Scientist: The target is a HicB-like antitoxin domain protein from Faecalibaculum: MTYQYPAAVFETEDGWTAVFPDLDGLTVSAATMEGLMEACREDMQAFLFAQKAQGAPLPQASGDITAQDVIRRYSLPYASGNMEEITVEA

The starting binder is a nanobody: EVQLVESGGGLVQPGGSLRLSCAASGFTIRDFFMSWVRQAPGKGLEWIGRIESEDKVKYNPSLQSLVTISRDNSKNTLYLQMNSLRAEDTATYYCARDFSPIFPFRYWGQGTTVTVSS

Predicted structure:
Amino acid sequence: MTYQYPAAVFETEDGWTAVFPDLDGLTVSAATMEGLMEACREDMQAFLFAQKAQGAPLPQASGDITAQDVIRRYSLPYASGNMEEITVEA
Amino acid sequence: EVQLVESGGGLVQPGGSLRLSCAASGFTIRDFFMSWVRQAPGKGLEWIGRIESEDKVKYNPSLQSLVTISRDNSKNTLYLQMNSLRAEDTATYYCARDFSPIFPFRYWGQGTTVTVSS
């Protein structure tokens, strides 16, 4: 099965951070963009596995959400960011 | 397969120094935040520090004067230099690939044991 969720991606002083609005605000950080994408896939898979193991329904992926929407929702300290679709096989 | 293998532990006298190594495979160490943690016998985990982008390091303030974290990206290896060792520094030392809210320390090694004794 292929799963896709959007993540808002921000460059930070320390590296890179992503926030998943549909996965309870799951936040992932890494030193490079390449590391961030790898960590996002890993943590997204872990999140979905935990949901399935608990018998919880998987969250619905948001459509048409912007990085500004995510900044506003979580009161994030970033001026701007980019949305990335994160895809995993499970 | 992600693997982290710590080495360089052993018996050392008080006041001595040790350099621990953490060899990483299955991922590129430069791309991630890397941490050192330790666990003294019968105690909980104690965070030592984390190396971030561009080799910027954040330390546990109580240990900052005693330790230095560095890495060699060409060898995919993380280091912990410890100086002026005390008996209370006796512990198993672990390196870890940082950390998510769900699975902090999902990738960490088996540890290397440091014993500080007269």

Where does it sit?

Colleague: On an acidic surface that includes the target's Asp14 loop, a strand from Thr27 to Ala30, and a helix bearing Glu38, Glu42 and Asp43. Numbering is sequential along each chain, not an antibody scheme. Every structure and effect here is computed rather than measured.

Scientist: In the binder, CDR1's Phe33 lies against target Asp14 and Ser29 to Ala31, while CDR3's Arg106 bonds to target Asp43 and the Glu42 backbone. Does p.Phe33Val + p.Arg106Tyr improve predicted recognition?

Colleague: No, it worsens greatly against the parent, meaning the best design so far. No reliable placement emerges, and either replacement could be responsible.

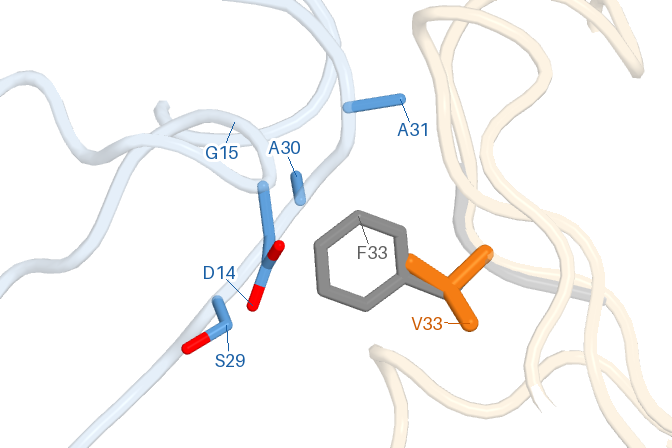
p.Phe33Val overlaid on the parent's pose near target Asp14 and Ser29 to Ala31, with the old side chain gray, the new orange and the target blue. Only one of the repeated predictions is pictured each time, with dashes for its possible hydrogen bonds; only those that persist from model to model count as bonds in the text.

Scientist: Binder Arg30 grazes target Ala31 and Thr32, and Arg97 salt-bridges target Glu42. With p.Arg30Lys + p.Arg97Pro, is the binder predicted to be less sticky?

Colleague: Yes, far less, with no settled pose. Proline removes a charge and may distort the base of CDR3, though its effect isn't isolated.

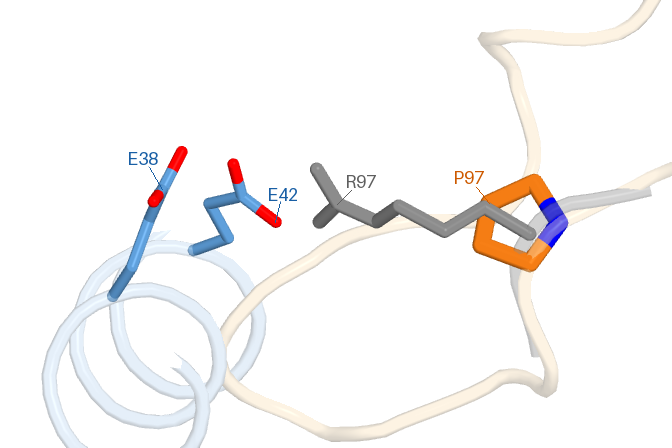
p.Arg97Pro overlaid on the parent's pose near target Glu38 and Glu42.

Scientist: Is p.Arg97Thr + p.Phe103Arg bad news? It replaces that same arginine and a CDR3 ring touching target Ala46.

Colleague: Yes, predicted binding suffers badly, and the placement is uncertain. Adding an arginine elsewhere apparently doesn't compensate.

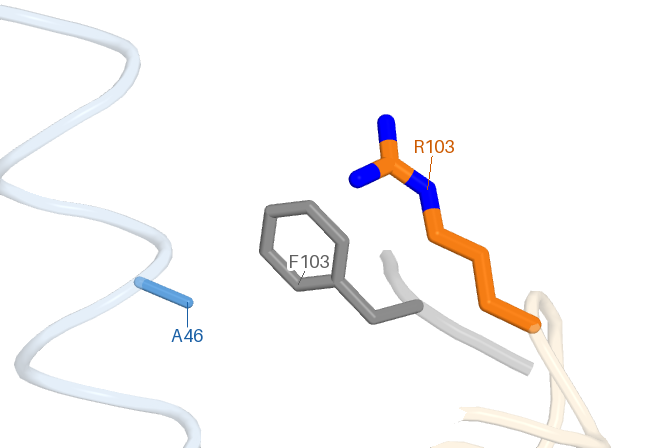
p.Phe103Arg overlaid on the parent's pose near target Ala46.

Scientist: In CDR3, Ser100 hydrogen-bonds to target Asp43, and Pro101 rests on target Leu26 and Thr27. True or false: p.Ser100Tyr + p.Pro101His weakens binding.

Colleague: True, this mutant is predicted to be much weaker, without a clear pose. Two bulky rings may not fit the loop.

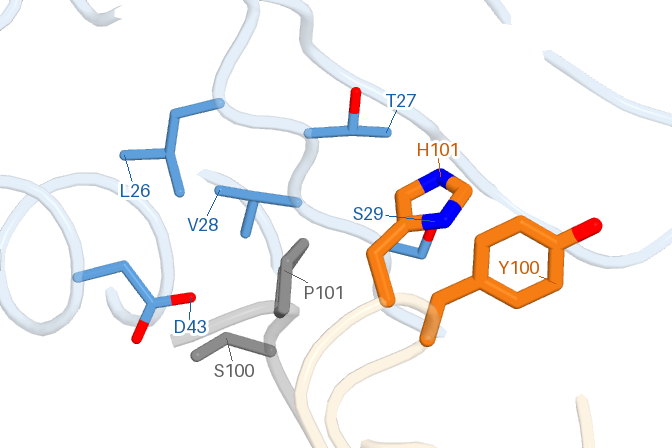
p.Ser100Tyr + p.Pro101His overlaid on the parent's pose near target Leu26 to Ser29 and Asp43.

Scientist: Binder Phe32 covers target Gly35 and Glu38, and Arg106 pairs with target Asp43. Does p.Phe32Val + p.Arg106Leu improve recognition?

Colleague: No, predicted recognition falls sharply, leaving no dependable contacts. Both replacements could loosen the hold on the helix.

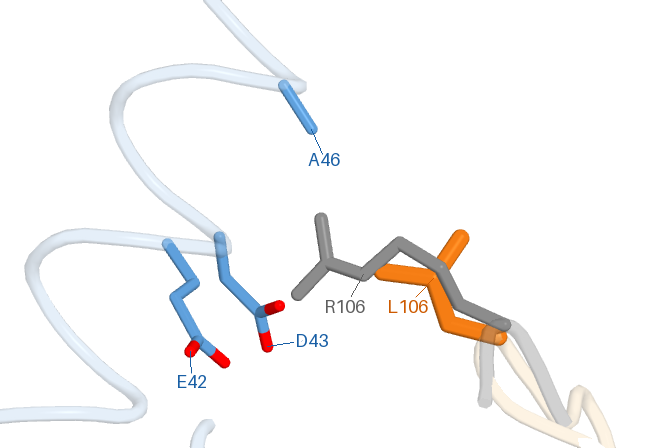
p.Arg106Leu overlaid on the parent's pose near target Glu42, Asp43 and Ala46.

Scientist: With p.Phe33Ile alone, replacing the ring between the target's Asp14 loop and strand, is the binder less sticky?

Colleague: Yes, far less in the prediction, and it finds no convincing position. Isoleucine probably cannot cover the same broad patch.

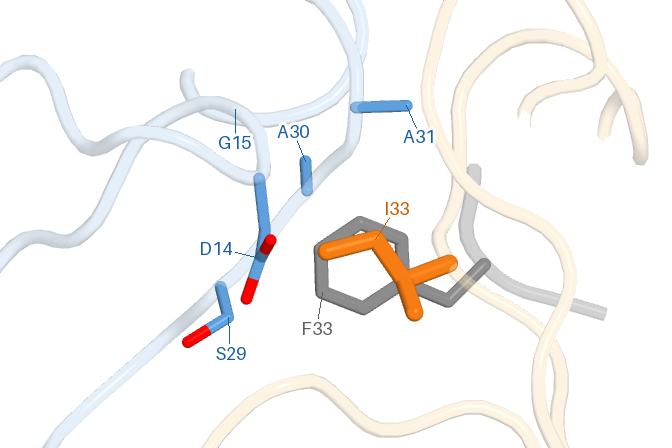
p.Phe33Ile near target Asp14, Gly15 and Ser29 to Ala31.

Scientist: CDR2's Glu52 presses against target Asp14, a like charge. Is p.Glu52Ser bad news?

Colleague: Yes, modelled binding suffers greatly, with no trustworthy pose. Losing side-chain packing may outweigh any relief from repulsion.

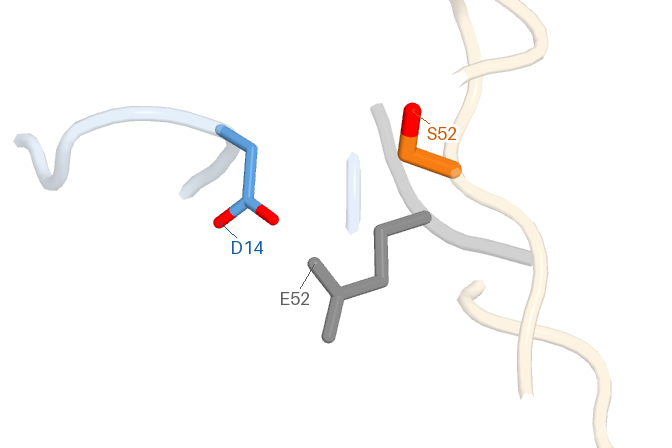
p.Glu52Ser near target Asp14.

Scientist: True or false: p.Arg106Val, replacing the partner of target Glu42 and Asp43, weakens binding.

Colleague: True, predicted binding is much weaker and the placement unresolved. This single replacement suggests that arginine's reach and charge matter at the acidic helix.

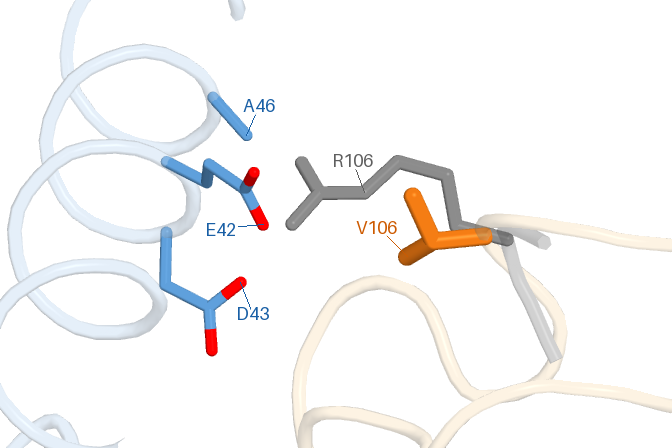
p.Arg106Val near target Glu42, Asp43 and Ala46.

Scientist: Binder Ile102 touches target Leu26 and Phe47, and Phe33 meets the target strand. Does p.Phe33Ile + p.Ile102Arg improve recognition?

Colleague: No, predicted recognition worsens. Ile33 keeps only target Ala30 and Ala31, and Arg102 has no lasting partner. Binder Ser100 loses its bond, while binder Arg50 gains a salt bridge to target Asp14. Reduced packing may explain the decline, but why it is milder than with p.Phe33Ile alone is unclear.

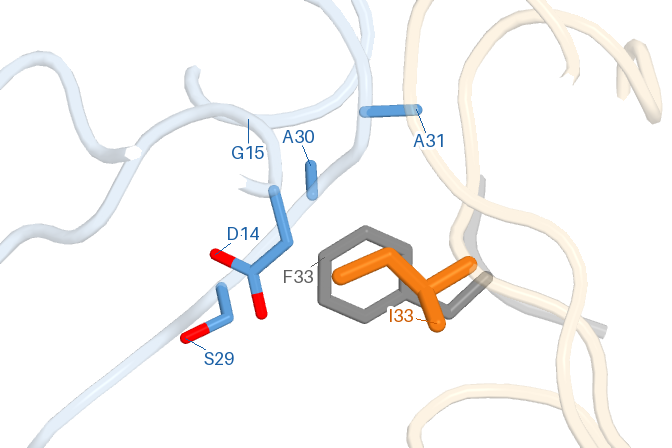
p.Phe33Ile beside target Asp14, Gly15 and Ser29 to Ala31.

Scientist: With p.Glu52Met, again replacing the acid beside target Asp14, does the binder become less sticky?

Colleague: No, it is predicted to be stickier, and this mutant becomes the parent. Met52 still lies against Asp14, and binder Phe33 now also reaches target Gly15. Unlike serine, methionine plausibly preserves packing while removing repulsion.

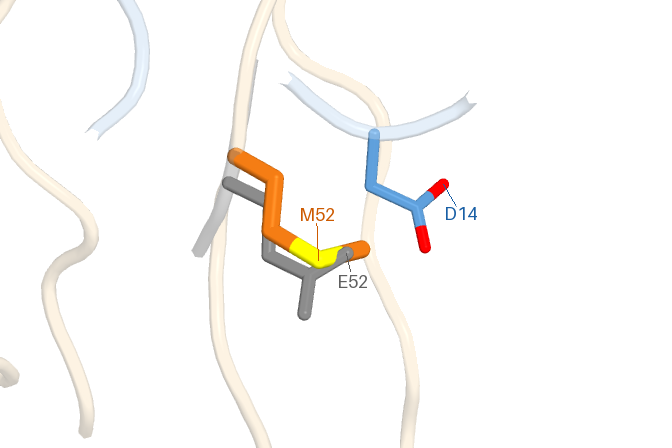
p.Glu52Met near target Asp14.

Scientist: Is p.Phe32Ile + p.Met52Arg bad news? The old side chains meet target Gly35 and Glu38, and Asp14, respectively.

Colleague: Yes, expected binding suffers heavily, and no firm pose appears. Arginine might seem suited to aspartate, but its effect can't be separated from losing the ring.

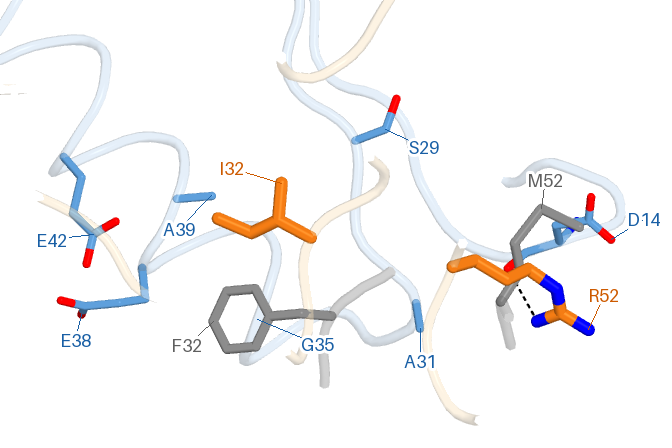
p.Phe32Ile + p.Met52Arg near target Asp14, Gly35 and Glu38.

Scientist: In CDR3, Phe99 leans on target Asp43, and Ser100 hydrogen-bonds to it. True or false: p.Phe99Arg + p.Ser100Gly weakens binding.

Colleague: False, predicted binding strengthens, and both are carried forward. Arg99 salt-bridges target Asp43 and bonds backbone to backbone with target Ser29, which Gly100 just brushes. Binder Arg97 adds a bridge to target Glu38, though binder Asp31 leaves target Gly35. Better charge matching is a likely reason, but glycine's flexibility may contribute.

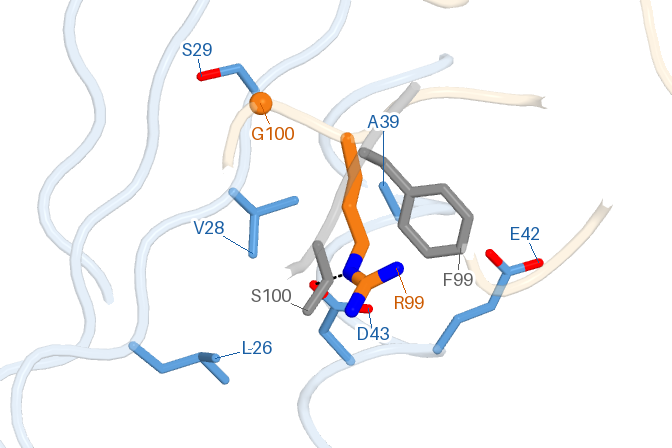
p.Phe99Arg + p.Ser100Gly near target Ser29, Glu42 and Asp43.

Scientist: In this parent, binder Ile102 and Phe103 no longer touch the target consistently. Does p.Ile102Asp + p.Phe103Asn improve recognition?

Colleague: Yes, predicted recognition improves, making this the parent. Asn103 hydrogen-bonds to the backbone of target Thr27, while Asp102 has no stable contact. The new bond may help, as may shedding idle hydrophobic groups.

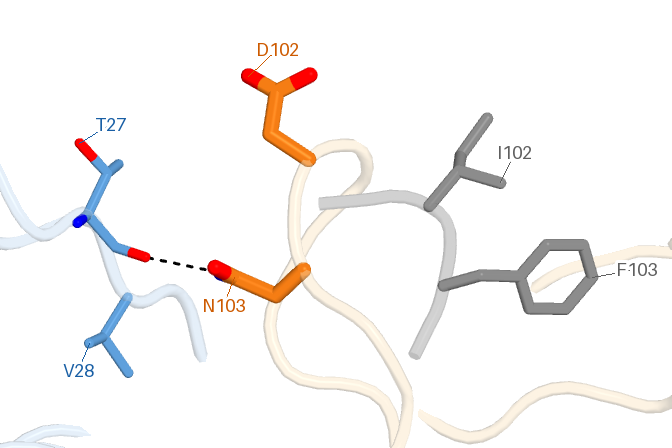
p.Ile102Asp + p.Phe103Asn near target Thr27 and Val28, with the old binder overlaid on the new pose.

Scientist: Binder Arg30 skims target Ala31 and Thr32, and Met52 meets target Asp14. With p.Arg30Gln + p.Met52Asn, is the binder less sticky?

Colleague: Yes, far less, as modelled. Both positions keep their contacts, and binder Arg50 gains a bridge to target Asp14. However, binder Ser53 and Lys56 lose hydrogen bonds to the target backbone at Asp14 and Glu13. Asn52 may unsettle CDR2, though Gln30 could share the blame.

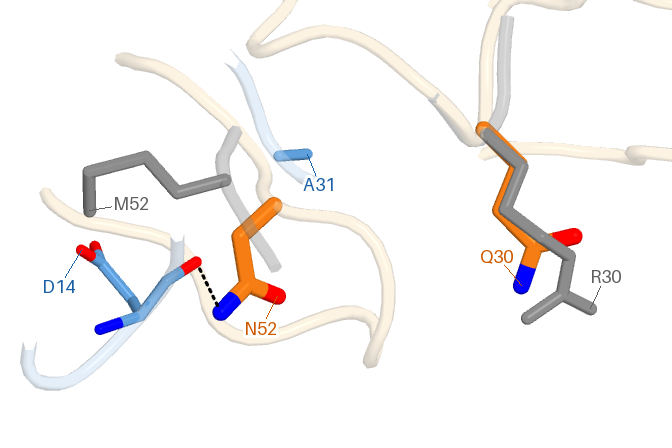
p.Arg30Gln + p.Met52Asn near target Asp14 and Ala31.

Scientist: CDR1's Asp31 hydrogen-bonds with target Ala31 and Thr32, but sits near target Glu34's like charge. Is p.Asp31Leu bad news?

Colleague: Yes, predicted binding suffers. Leucine keeps the backbone bonds and touches Glu34, but lacks the side-chain hydrogen bond to Thr32. That bond seems worth the repulsion.

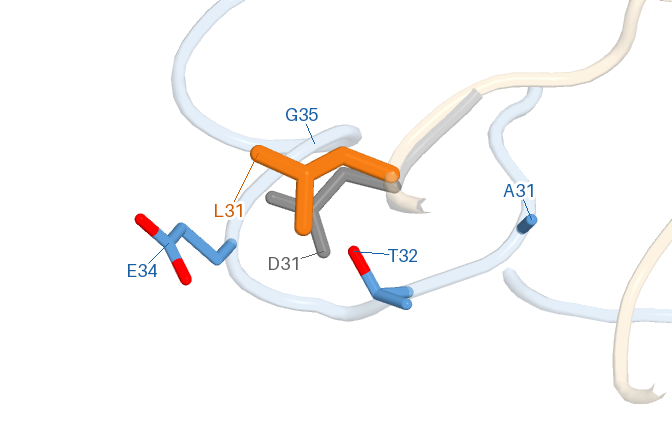
p.Asp31Leu near target Ala31, Thr32, Glu34 and Gly35.

Scientist: Binder Phe33 spans the target's Asp14 loop and strand, and Arg99 pairs with target Asp43. True or false: p.Phe33Ile + p.Arg99Met weakens binding.

Colleague: True, it is computed to be weaker. Ile33 misses target Gly15 and Ser29. Met99 keeps its backbone bond and touches target Ala39, but the salt bridge goes, as does a bond from binder Ser53. New contacts from binder Asp31, Arg50 and Asn103 apparently fall short of compensating.

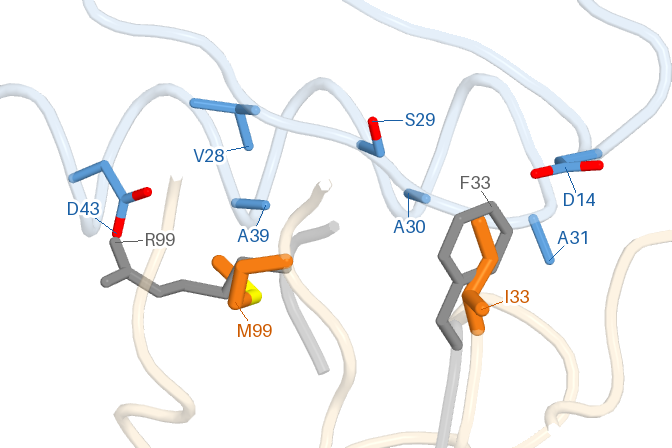
p.Phe33Ile + p.Arg99Met near target Asp14, Ser29, Ala39 and Asp43.

Scientist: Does p.Met52Tyr, replacing the methionine against target Asp14, improve recognition?

Colleague: No, predicted recognition worsens. Tyrosine touches Asp14 too, so the contacts don't explain it. Perhaps a flexible chain fits better than a ring.

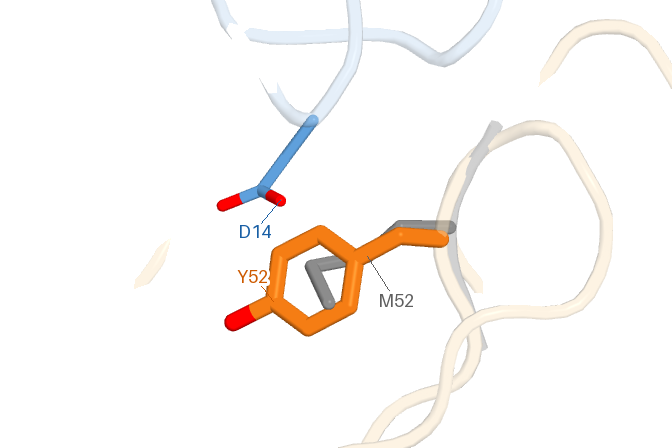
p.Met52Tyr near target Asp14.

Scientist: Which design comes out best overall?

Colleague: The one carrying p.Glu52Met + p.Phe99Arg + p.Ser100Gly + p.Ile102Asp + p.Phe103Asn. It is predicted to bind far better than the start, with a confidently modelled interface. Its sequence is: EVQLVESGGGLVQPGGSLRLSCAASGFTIRDFFMSWVRQAPGKGLEWIGRIMSEDKVKYNPSLQSLVTISRDNSKNTLYLQMNSLRAEDTATYYCARDRGPDNPFRYWGQGTTVTVSS

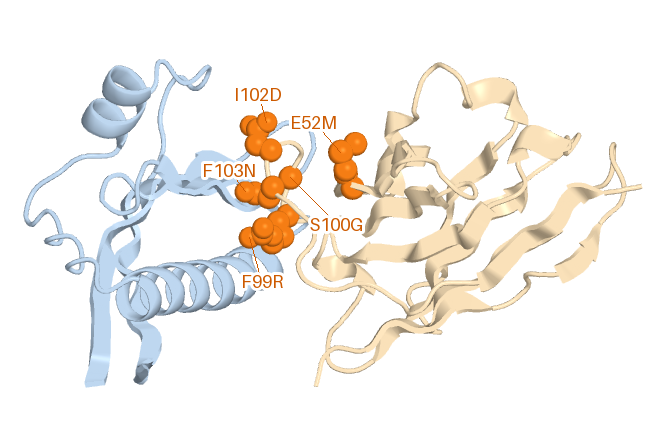
The final complex, with the target pale blue, the binder pale orange and side chains that differ from the start as orange spheres.

Scientist: So what does this target want from a binder?

Colleague: The predictions favor arginines at binder positions 97, 99 and 106, facing target Glu38, Glu42 and Asp43. They favor phenylalanines at 32 and 33, covering the target's helix and strand, and Asp31 bonding to target Thr32. Beside target Asp14, they prefer long, flexible, neutral Met52, with binder Ser53 bonding to the backbone and Lys56 supplying the opposite charge. In CDR3, they favor Gly100 alongside Arg99, and Asp102 alongside Asn103, which reaches target Thr27; each gain belongs to a pair.

They argue against trading the CDR1 rings for branched side chains, removing the helix-facing arginines, crowding positions 100 and 101, or putting a short or aromatic residue at 52, though some of that evidence comes from paired replacements. Removing a like charge looks useful only when the old side chain's packing and hydrogen bonds survive.